Scientist: The target is the HTH-type transcriptional regulator Xre from Eubacteriales: MFYDVYCALCEKNGLTPSGAASKIGFNRASVTVWKNTGKAPKQELLLKIADFFGVTTDYLLTGDENKKAPTQEGERKVSDDDIKFALWGTREIDDDVLDRVKQFAKFAQENEKNK

The starting binder is an antibody Fv: VH: QVQLVQSGAEVKKPGSSVKVSCKASGYTITDYAMHWVRQAPGQGLEWIGYIFLSEDDIEYNQKFKDKATITADESTNTAYMELSSLRSEDTAVYYCARWDIGLDYWGQGTLVTVSS VL: DIQMTQSPSTLSASVGDRVTITCSASSSIKNYHWYQQKPGKAPKLLIYTTSSLESGVPARFSGSGSGTEFTLTISSLQPDDFATYYCHQDLSSPWTFGQGTKVEVK

Predicted complex (target, then binder):
């Protein structure tokens, strides 16, 4: 069922299903519709979700691990949200907290240069 | 086949209330959000709010939160919207519409006319 | 609140014309929809998610845009296309429609 694959991908990426909806750019009520009906998204949205998670649409529809990686997959760029996930295990971190961590990292690097 | 059938036109006096029904067929109303949209004569579309029963979720446009009350009955597969304290500016066609990536199915509309 | 402003408000055109309707959002939105409404009828979903045609919608309709500027294009206007068109966003509450663009016979 698409809903289960979507939720598993959200969890793996430190996102709530609604949080992923916000980042991809669709109304979160769609997630509940998929849960209730067992239906997959319309094709345009399915493509957006596949692109966001870096997986094929066939993987999203079937859950078949053999279909997970796209044949000609482009690499995802590391975003601030990816950094939040790496550091805290969740993407639900205030931007000012991340900015302070970035400032501390910069300070630490400058002290290294003074050696 | 998905179909939304609304109750018939209403003529109301100022200060009264009206309850518009929207009966769904071809799907179960708990599976999708049901929205209400109004259109005053010669005007555009204006979103009132929605009910999403499986989420226990009702949301109103702030403009209508003291005007409209949205409910639904799972056993009859019917959504309702009640408008209270009617005024002449509440004269409009009121639509129910199902949401599935946009408002994909609409009722035929219910004309509510408020006049002295 | 995100305001959706359509241009033009009224458009006079002849059968066969290429018609372009614009929708400007007051702040950036990722996706939106287009609806067609004929007199005395409920609106009909035409385009969802910026550029995807709803089932049964003719290929002469197309949508495009990003950020705050979106367009609906009819490549060759047909008699069935004289109607009012609305853009709609459902990503930020309250959900808002454009004021409408009436396409009428020249």

Where do they meet?

Colleague: On target helices and loops between Ser22 and Lys48. The heavy chain, HC, covers Ala29, Thr32, Val33 and Asn36, while the light chain, LC, meets Gly25, Glu44 and Lys48. Both reach Asn27 and Lys42. Binder residues always carry HC or LC here, and the rest are the target's. Numbering runs sequentially along each chain. The structures, and each change's effect on binding, are computed rather than measured.

Scientist: What does LC Ser52 to Gly do in CDR-L2?

Colleague: It is predicted to strengthen binding greatly and becomes the current lead. Serine rests against Glu44, whereas glycine hardly reaches it. Framework residue LC Tyr48 now lies against Glu44 and hydrogen-bonds to the backbone of Gln43 and Glu44. Removing the side chain may supply the room or flexibility for that fit.

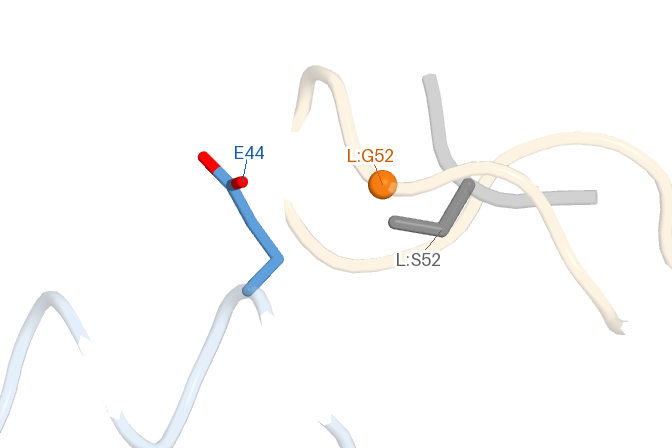
LC Ser52 to Gly beside Glu44, with the old side chain gray, the new residue orange and the target blue. In every panel, a dashed line is a polar contact in that particular model; a bond that most other predictions lack is treated as absent in the text.

Scientist: And LC Asp90 to Ser, in CDR-L3?

Colleague: That ranks lower. The backbone hydrogen bond to Asn27 survives, but LC Leu91 leaves Asn27, and HC Trp99 loses its packing against Ala29 and Ser30. New hydrogen bonds from CDR-H3 to Ser30 apparently don't compensate.

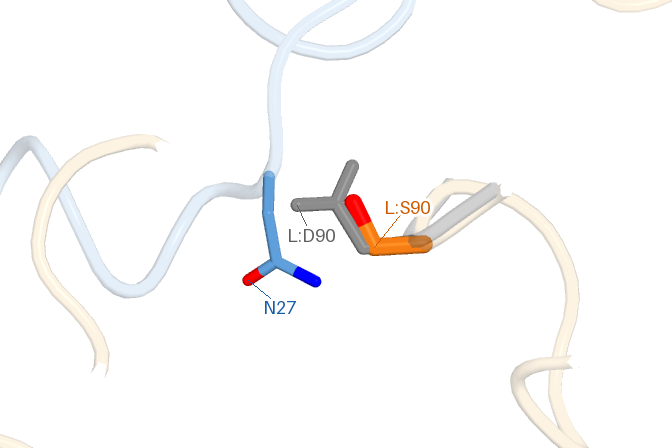
LC Asp90 to Ser near Asn27, with the old binder laid onto the new pose.

Scientist: What about combining HC Glu55 to Tyr, HC Trp99 to Asn and LC Leu91 to Gln?

Colleague: It is predicted to bind far worse. In the current lead, the glutamate hydrogen-bonds to Thr32, the tryptophan covers Asn27, Ala29 and Ser30, and the leucine lies along Gly25 to Asn27. The variant can't be placed reliably, so its contacts are unknown, and no single replacement can be blamed.

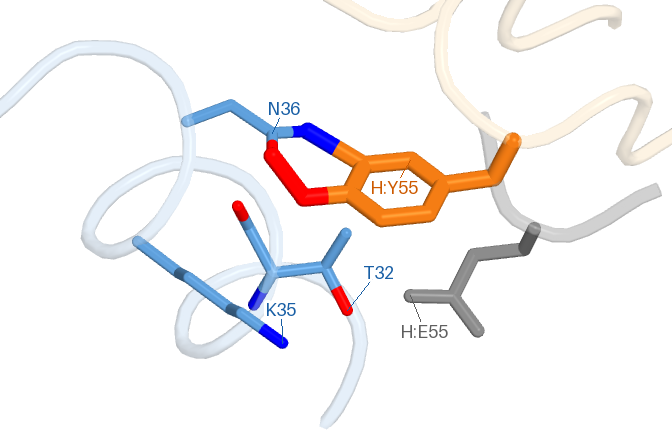
HC Glu55 to Tyr with Thr32, Lys35 and Asn36.

Scientist: How do HC Thr30 to Ile, HC Tyr32 to Gln and HC Arg98 to His fare?

Colleague: Together they rank lower. Glutamine keeps the CDR-H1 contacts with Val33 and Thr37 but lacks tyrosine's hydrogen bond to Lys39. Isoleucine makes no lasting contact, and HC Asp31 slips off Thr37. Histidine removes a positive charge near Lys39, and HC Asp104 gains a salt bridge to Lys42, but the losses seem to matter more.

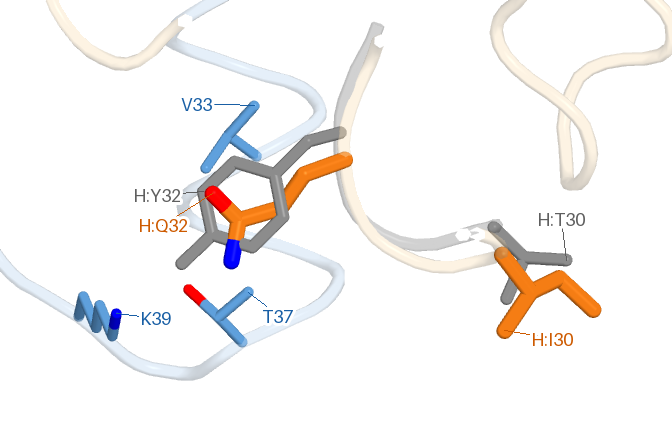
HC Tyr32 to Gln and HC Thr30 to Ile, with Val33, Thr37 and Lys39.

Scientist: What happens with HC Trp99 to Tyr, in CDR-H3?

Colleague: It is predicted to bind better and is carried forward. The smaller ring keeps Asn27 and Ala29 but gives up Ser30, which now touches HC Ile101 and hydrogen-bonds to the backbone of HC Asp100. HC Ile101 also gains a backbone hydrogen bond to Lys42. Less bulk may let the loop settle closer.

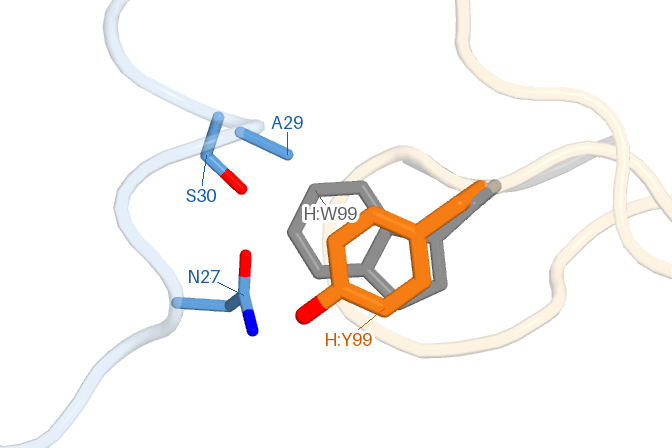
HC Trp99 to Tyr with Asn27, Ala29 and Ser30.

Scientist: And LC Gly52 to Gln?

Colleague: That ranks far lower than the current lead. Glycine only grazes Glu44, and a long side chain might crowd that spot, but there is no dependable structure of the variant to confirm it.

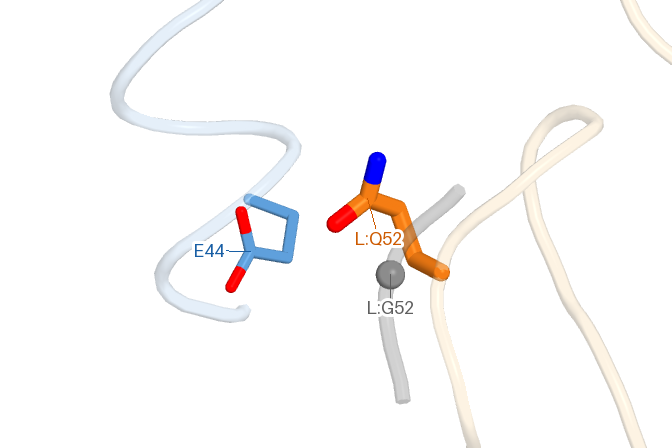
LC Gly52 to Gln beside Glu44.

Scientist: How about HC Phe52 to Gln, HC Glu55 to Asp and HC Tyr99 to Leu?

Colleague: The set is inferior by the score. Both rings touch Ala29, and neither successor does. The shorter aspartate keeps the hydrogen bond to Thr32 but loses glutamate's salt bridge to Arg28. Despite new hydrogen bonds elsewhere to Arg28 and Asn36, thinner coverage of this helix may be the cost.

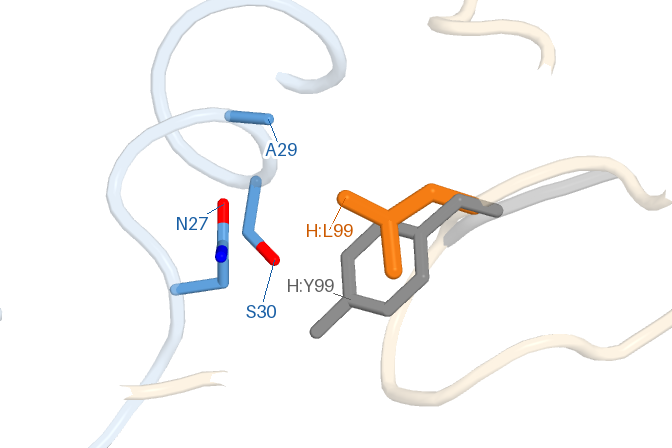
HC Tyr99 to Leu with Asn27, Ala29 and Ser30.

Scientist: What comes of HC Asp31 to Met, LC Gly52 to Pro and LC Trp95 to Met?

Colleague: They are predicted to weaken binding sharply. HC Met31 preserves the contacts with Asn36 and Thr37, proline presses against Glu44, and LC Met95 nearly loses tryptophan's contact with Asn27. Hydrogen bonds to Thr32, Lys39 and Lys42 disappear while one to Lys48 forms, suggesting a broad shift in fit.

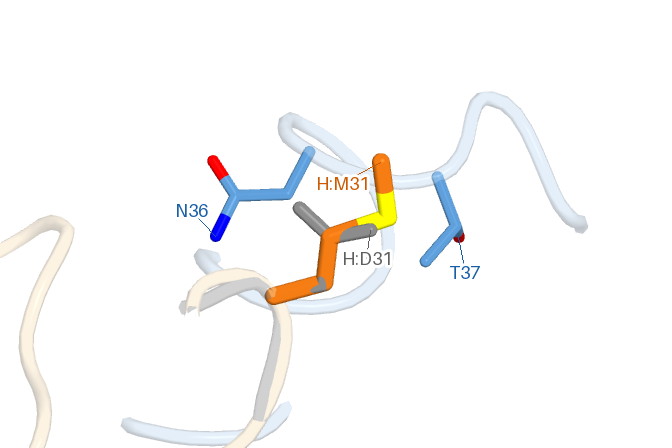
HC Asp31 to Met with Asn36 and Thr37.

Scientist: And the trial with HC Asp31 to Thr, HC Asp100 to Arg and LC Tyr48 to Val?

Colleague: It ranks far lower. The original residues hydrogen-bond to Asn36, Ser30 and the backbone of Gln43 and Glu44, respectively. Valine lacks tyrosine's reach and hydroxyl, and arginine might repel nearby target lysines, but without a trustworthy pose that is conjecture.

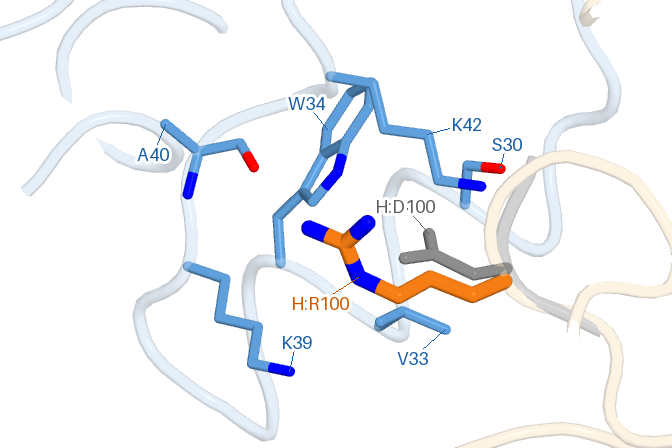
HC Asp100 to Arg laid onto the earlier pose, with Ser30, Lys39 and Lys42.

Scientist: What does LC Tyr48 to Arg do alone?

Colleague: It is predicted to bind much worse. Arginine still touches Lys42 but loses tyrosine's hold on Gln43 and Glu44. The salt bridge from LC Glu54 to Lys42 goes too, as do CDR-H3 backbone bonds to Ser30 and Lys42. A positive charge probably suits this lysine's surroundings poorly.

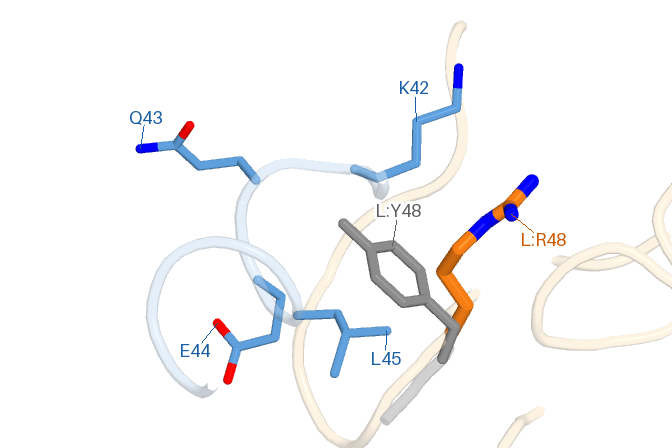
LC Tyr48 to Arg with Lys42, Gln43, Glu44 and Leu45.

Scientist: How do HC Tyr32 to Thr, HC Ser54 to Tyr and LC Thr49 to Arg compare?

Colleague: They are far inferior by the score. The replaced HC side chains hydrogen-bond to Lys39 and Asn36, and LC Thr49 sits against Lys48, where arginine could be repelled. The variant's placement is too uncertain to identify a cause.

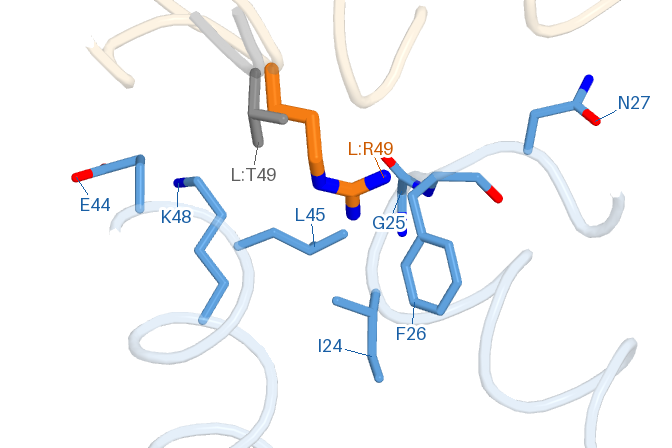
LC Thr49 to Arg laid onto the earlier pose, with Phe26, Glu44, Leu45 and Lys48.

Scientist: What about LC Asp90 to Thr?

Colleague: Predicted binding weakens greatly. The backbone bond to Asn27 again persists. HC Ile101 trades its Ser30 contact and its hydrogen bond to Lys42 for packing against that lysine. Since serine also ranks lower, aspartate may help organize the neighboring loops, though the contacts don't explain so large a drop.

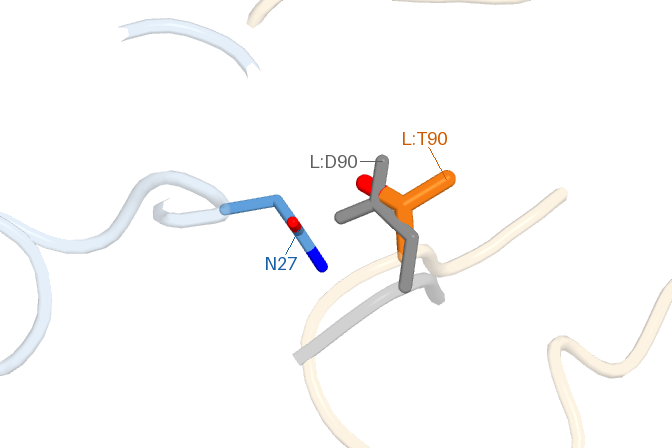
LC Asp90 to Thr beside Asn27.

Scientist: And HC Ser54 to Asn, in CDR-H2?

Colleague: It ranks lower. Serine hydrogen-bonds to Asn36, whereas asparagine scarcely meets it, and neighboring HC Glu55 loses its hydrogen bond to Thr32. The amide is also polar, but its geometry seems less suitable.

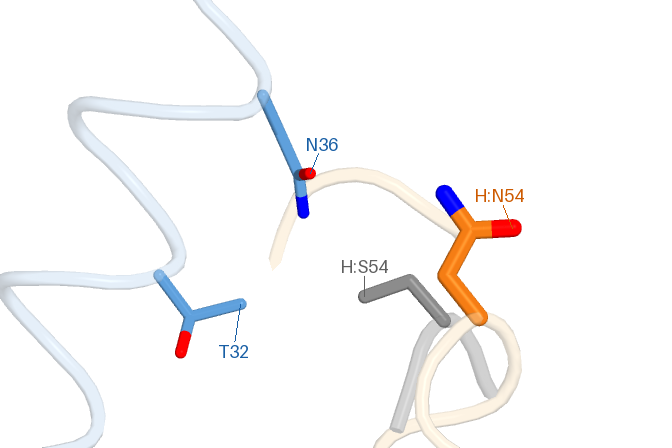
HC Ser54 to Asn with Thr32 and Asn36.

Scientist: What does LC Ser51 to Gln do?

Colleague: Predicted binding is essentially unchanged, so the current lead stays. Both residues hydrogen-bond to Glu44 from CDR-L2, and glutamine's added packing there brings no evident benefit.

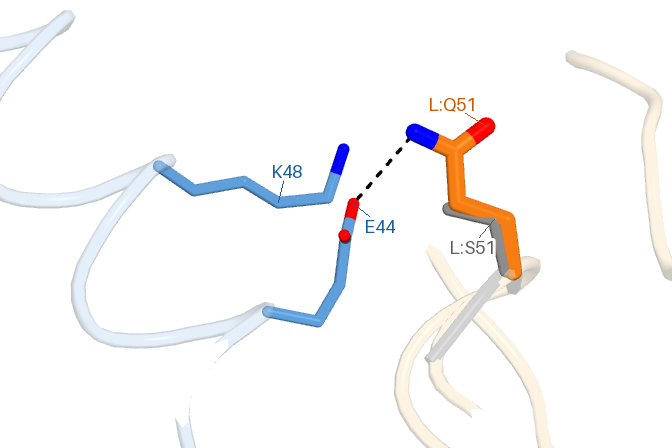
LC Ser51 to Gln with Glu44 and Lys48.

Scientist: How about HC Tyr99 to Leu, HC Ile101 to Glu and LC Trp95 to Leu?

Colleague: That combination ranks higher and becomes the current lead. Isoleucine touches Phe26, Ser30 and Leu45, while glutamate lies along Pro41, Lys42 and Leu45 and hydrogen-bonds to the backbone of Lys42. HC Leu99 keeps Asn27 but not Ala29, LC Leu95 lets go of Asn27, and LC Asn31 gains contact with Lys48. An acid may suit this lysine-rich region, but no trial isolates its contribution.

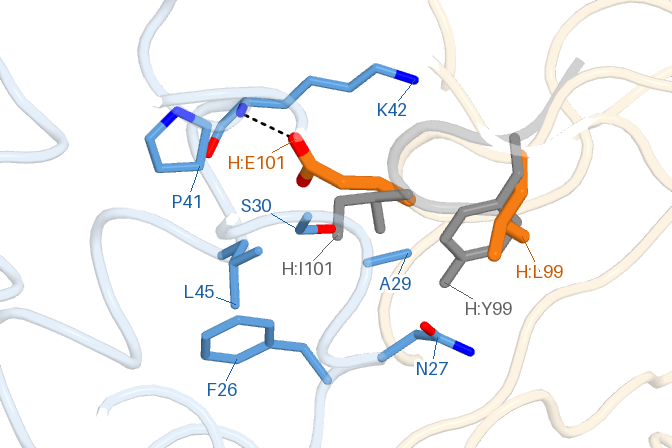
HC Ile101 to Glu and HC Tyr99 to Leu, with Asn27, Pro41, Lys42 and Leu45.

Scientist: And LC Gly52 to His?

Colleague: It is predicted to bind far worse. The ring leans on Glu44, which glycine only brushes, while LC Lys30 loses contact with Lys23 and LC Asn31 with Lys48. Bulk here may nudge the light chain out of place.

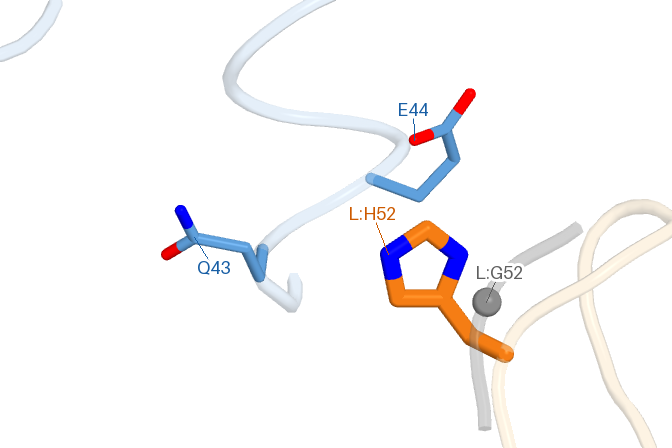
LC Gly52 to His with Gln43 and Glu44.

Scientist: What comes of HC Ser54 to Tyr, HC Asp57 to Ser and LC Thr49 to Leu?

Colleague: They rank about level with the current lead and aren't kept. Tyrosine exchanges the hydrogen bond to Asn36 for packing against Thr32 and Asn36, and serine gives up aspartate's salt bridge to Arg28. Leucine meets nonpolar Phe26 and Leu45 where threonine meets Glu44 and Lys48. Added packing may offset the lost polar contacts.

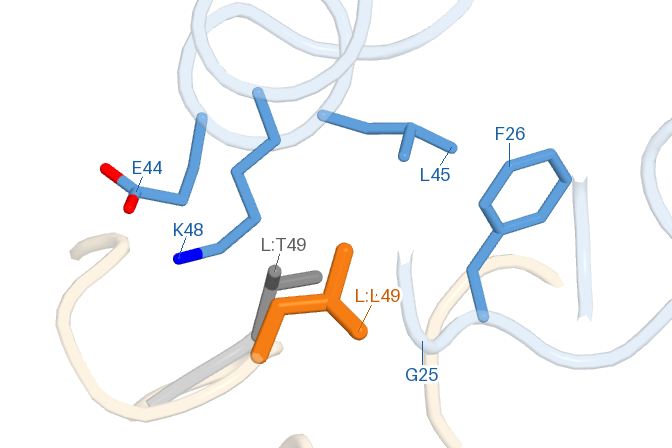
LC Thr49 to Leu with Phe26, Glu44, Leu45 and Lys48.

Scientist: Which design ranks highest overall?

Colleague: The one carrying LC Ser52 to Gly, LC Trp95 to Leu, HC Trp99 to Leu and HC Ile101 to Glu. It is predicted to bind far better than the start, with a confidently modelled interface. Its sequence is: VH: QVQLVQSGAEVKKPGSSVKVSCKASGYTITDYAMHWVRQAPGQGLEWIGYIFLSEDDIEYNQKFKDKATITADESTNTAYMELSSLRSEDTAVYYCARLDEGLDYWGQGTLVTVSS VL: DIQMTQSPSTLSASVGDRVTITCSASSSIKNYHWYQQKPGKAPKLLIYTTSGLESGVPARFSGSGSGTEFTLTISSLQPDDFATYYCHQDLSSPLTFGQGTKVEVK

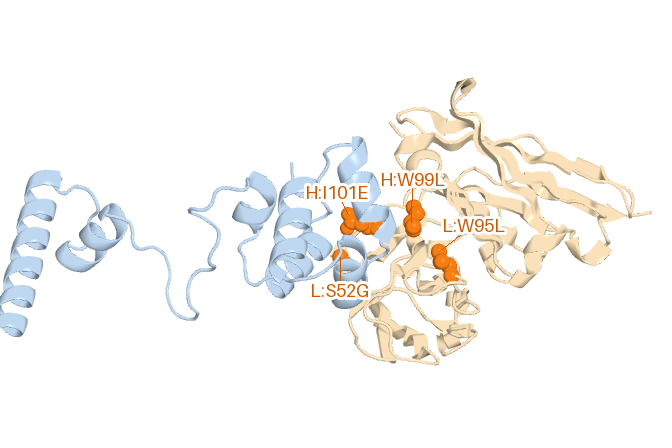
The final complex, with the target pale blue, the binder pale orange and side chains that differ from the start as orange spheres.

Scientist: So what does this target want from a binder?

Colleague: Around Lys42 to Glu44, the predictions favor LC Gly52, which has no side chain, and LC Tyr48, whose ring and hydroxyl can reach the target backbone. The best design also meets the target's positive charges with acids: LC Glu54 at Lys42, HC Asp100 at Lys39 and HC Asp57 at Arg28.

In CDR-H3, they favor tyrosine over tryptophan at HC position 99, or leucine there together with HC Glu101 and LC Leu95. Along Ala29 to Thr37, they support keeping the hydrogen bonds of HC Ser54 and HC Glu55 and the rings of HC Tyr32 and HC Phe52, though only the serine is changed in isolation. Near Asn27, they prefer LC Asp90 to serine or threonine, even though its contact is through the backbone.

The clearest things to avoid are side chains at LC position 52, arginine in place of LC Tyr48 and asparagine in place of HC Ser54.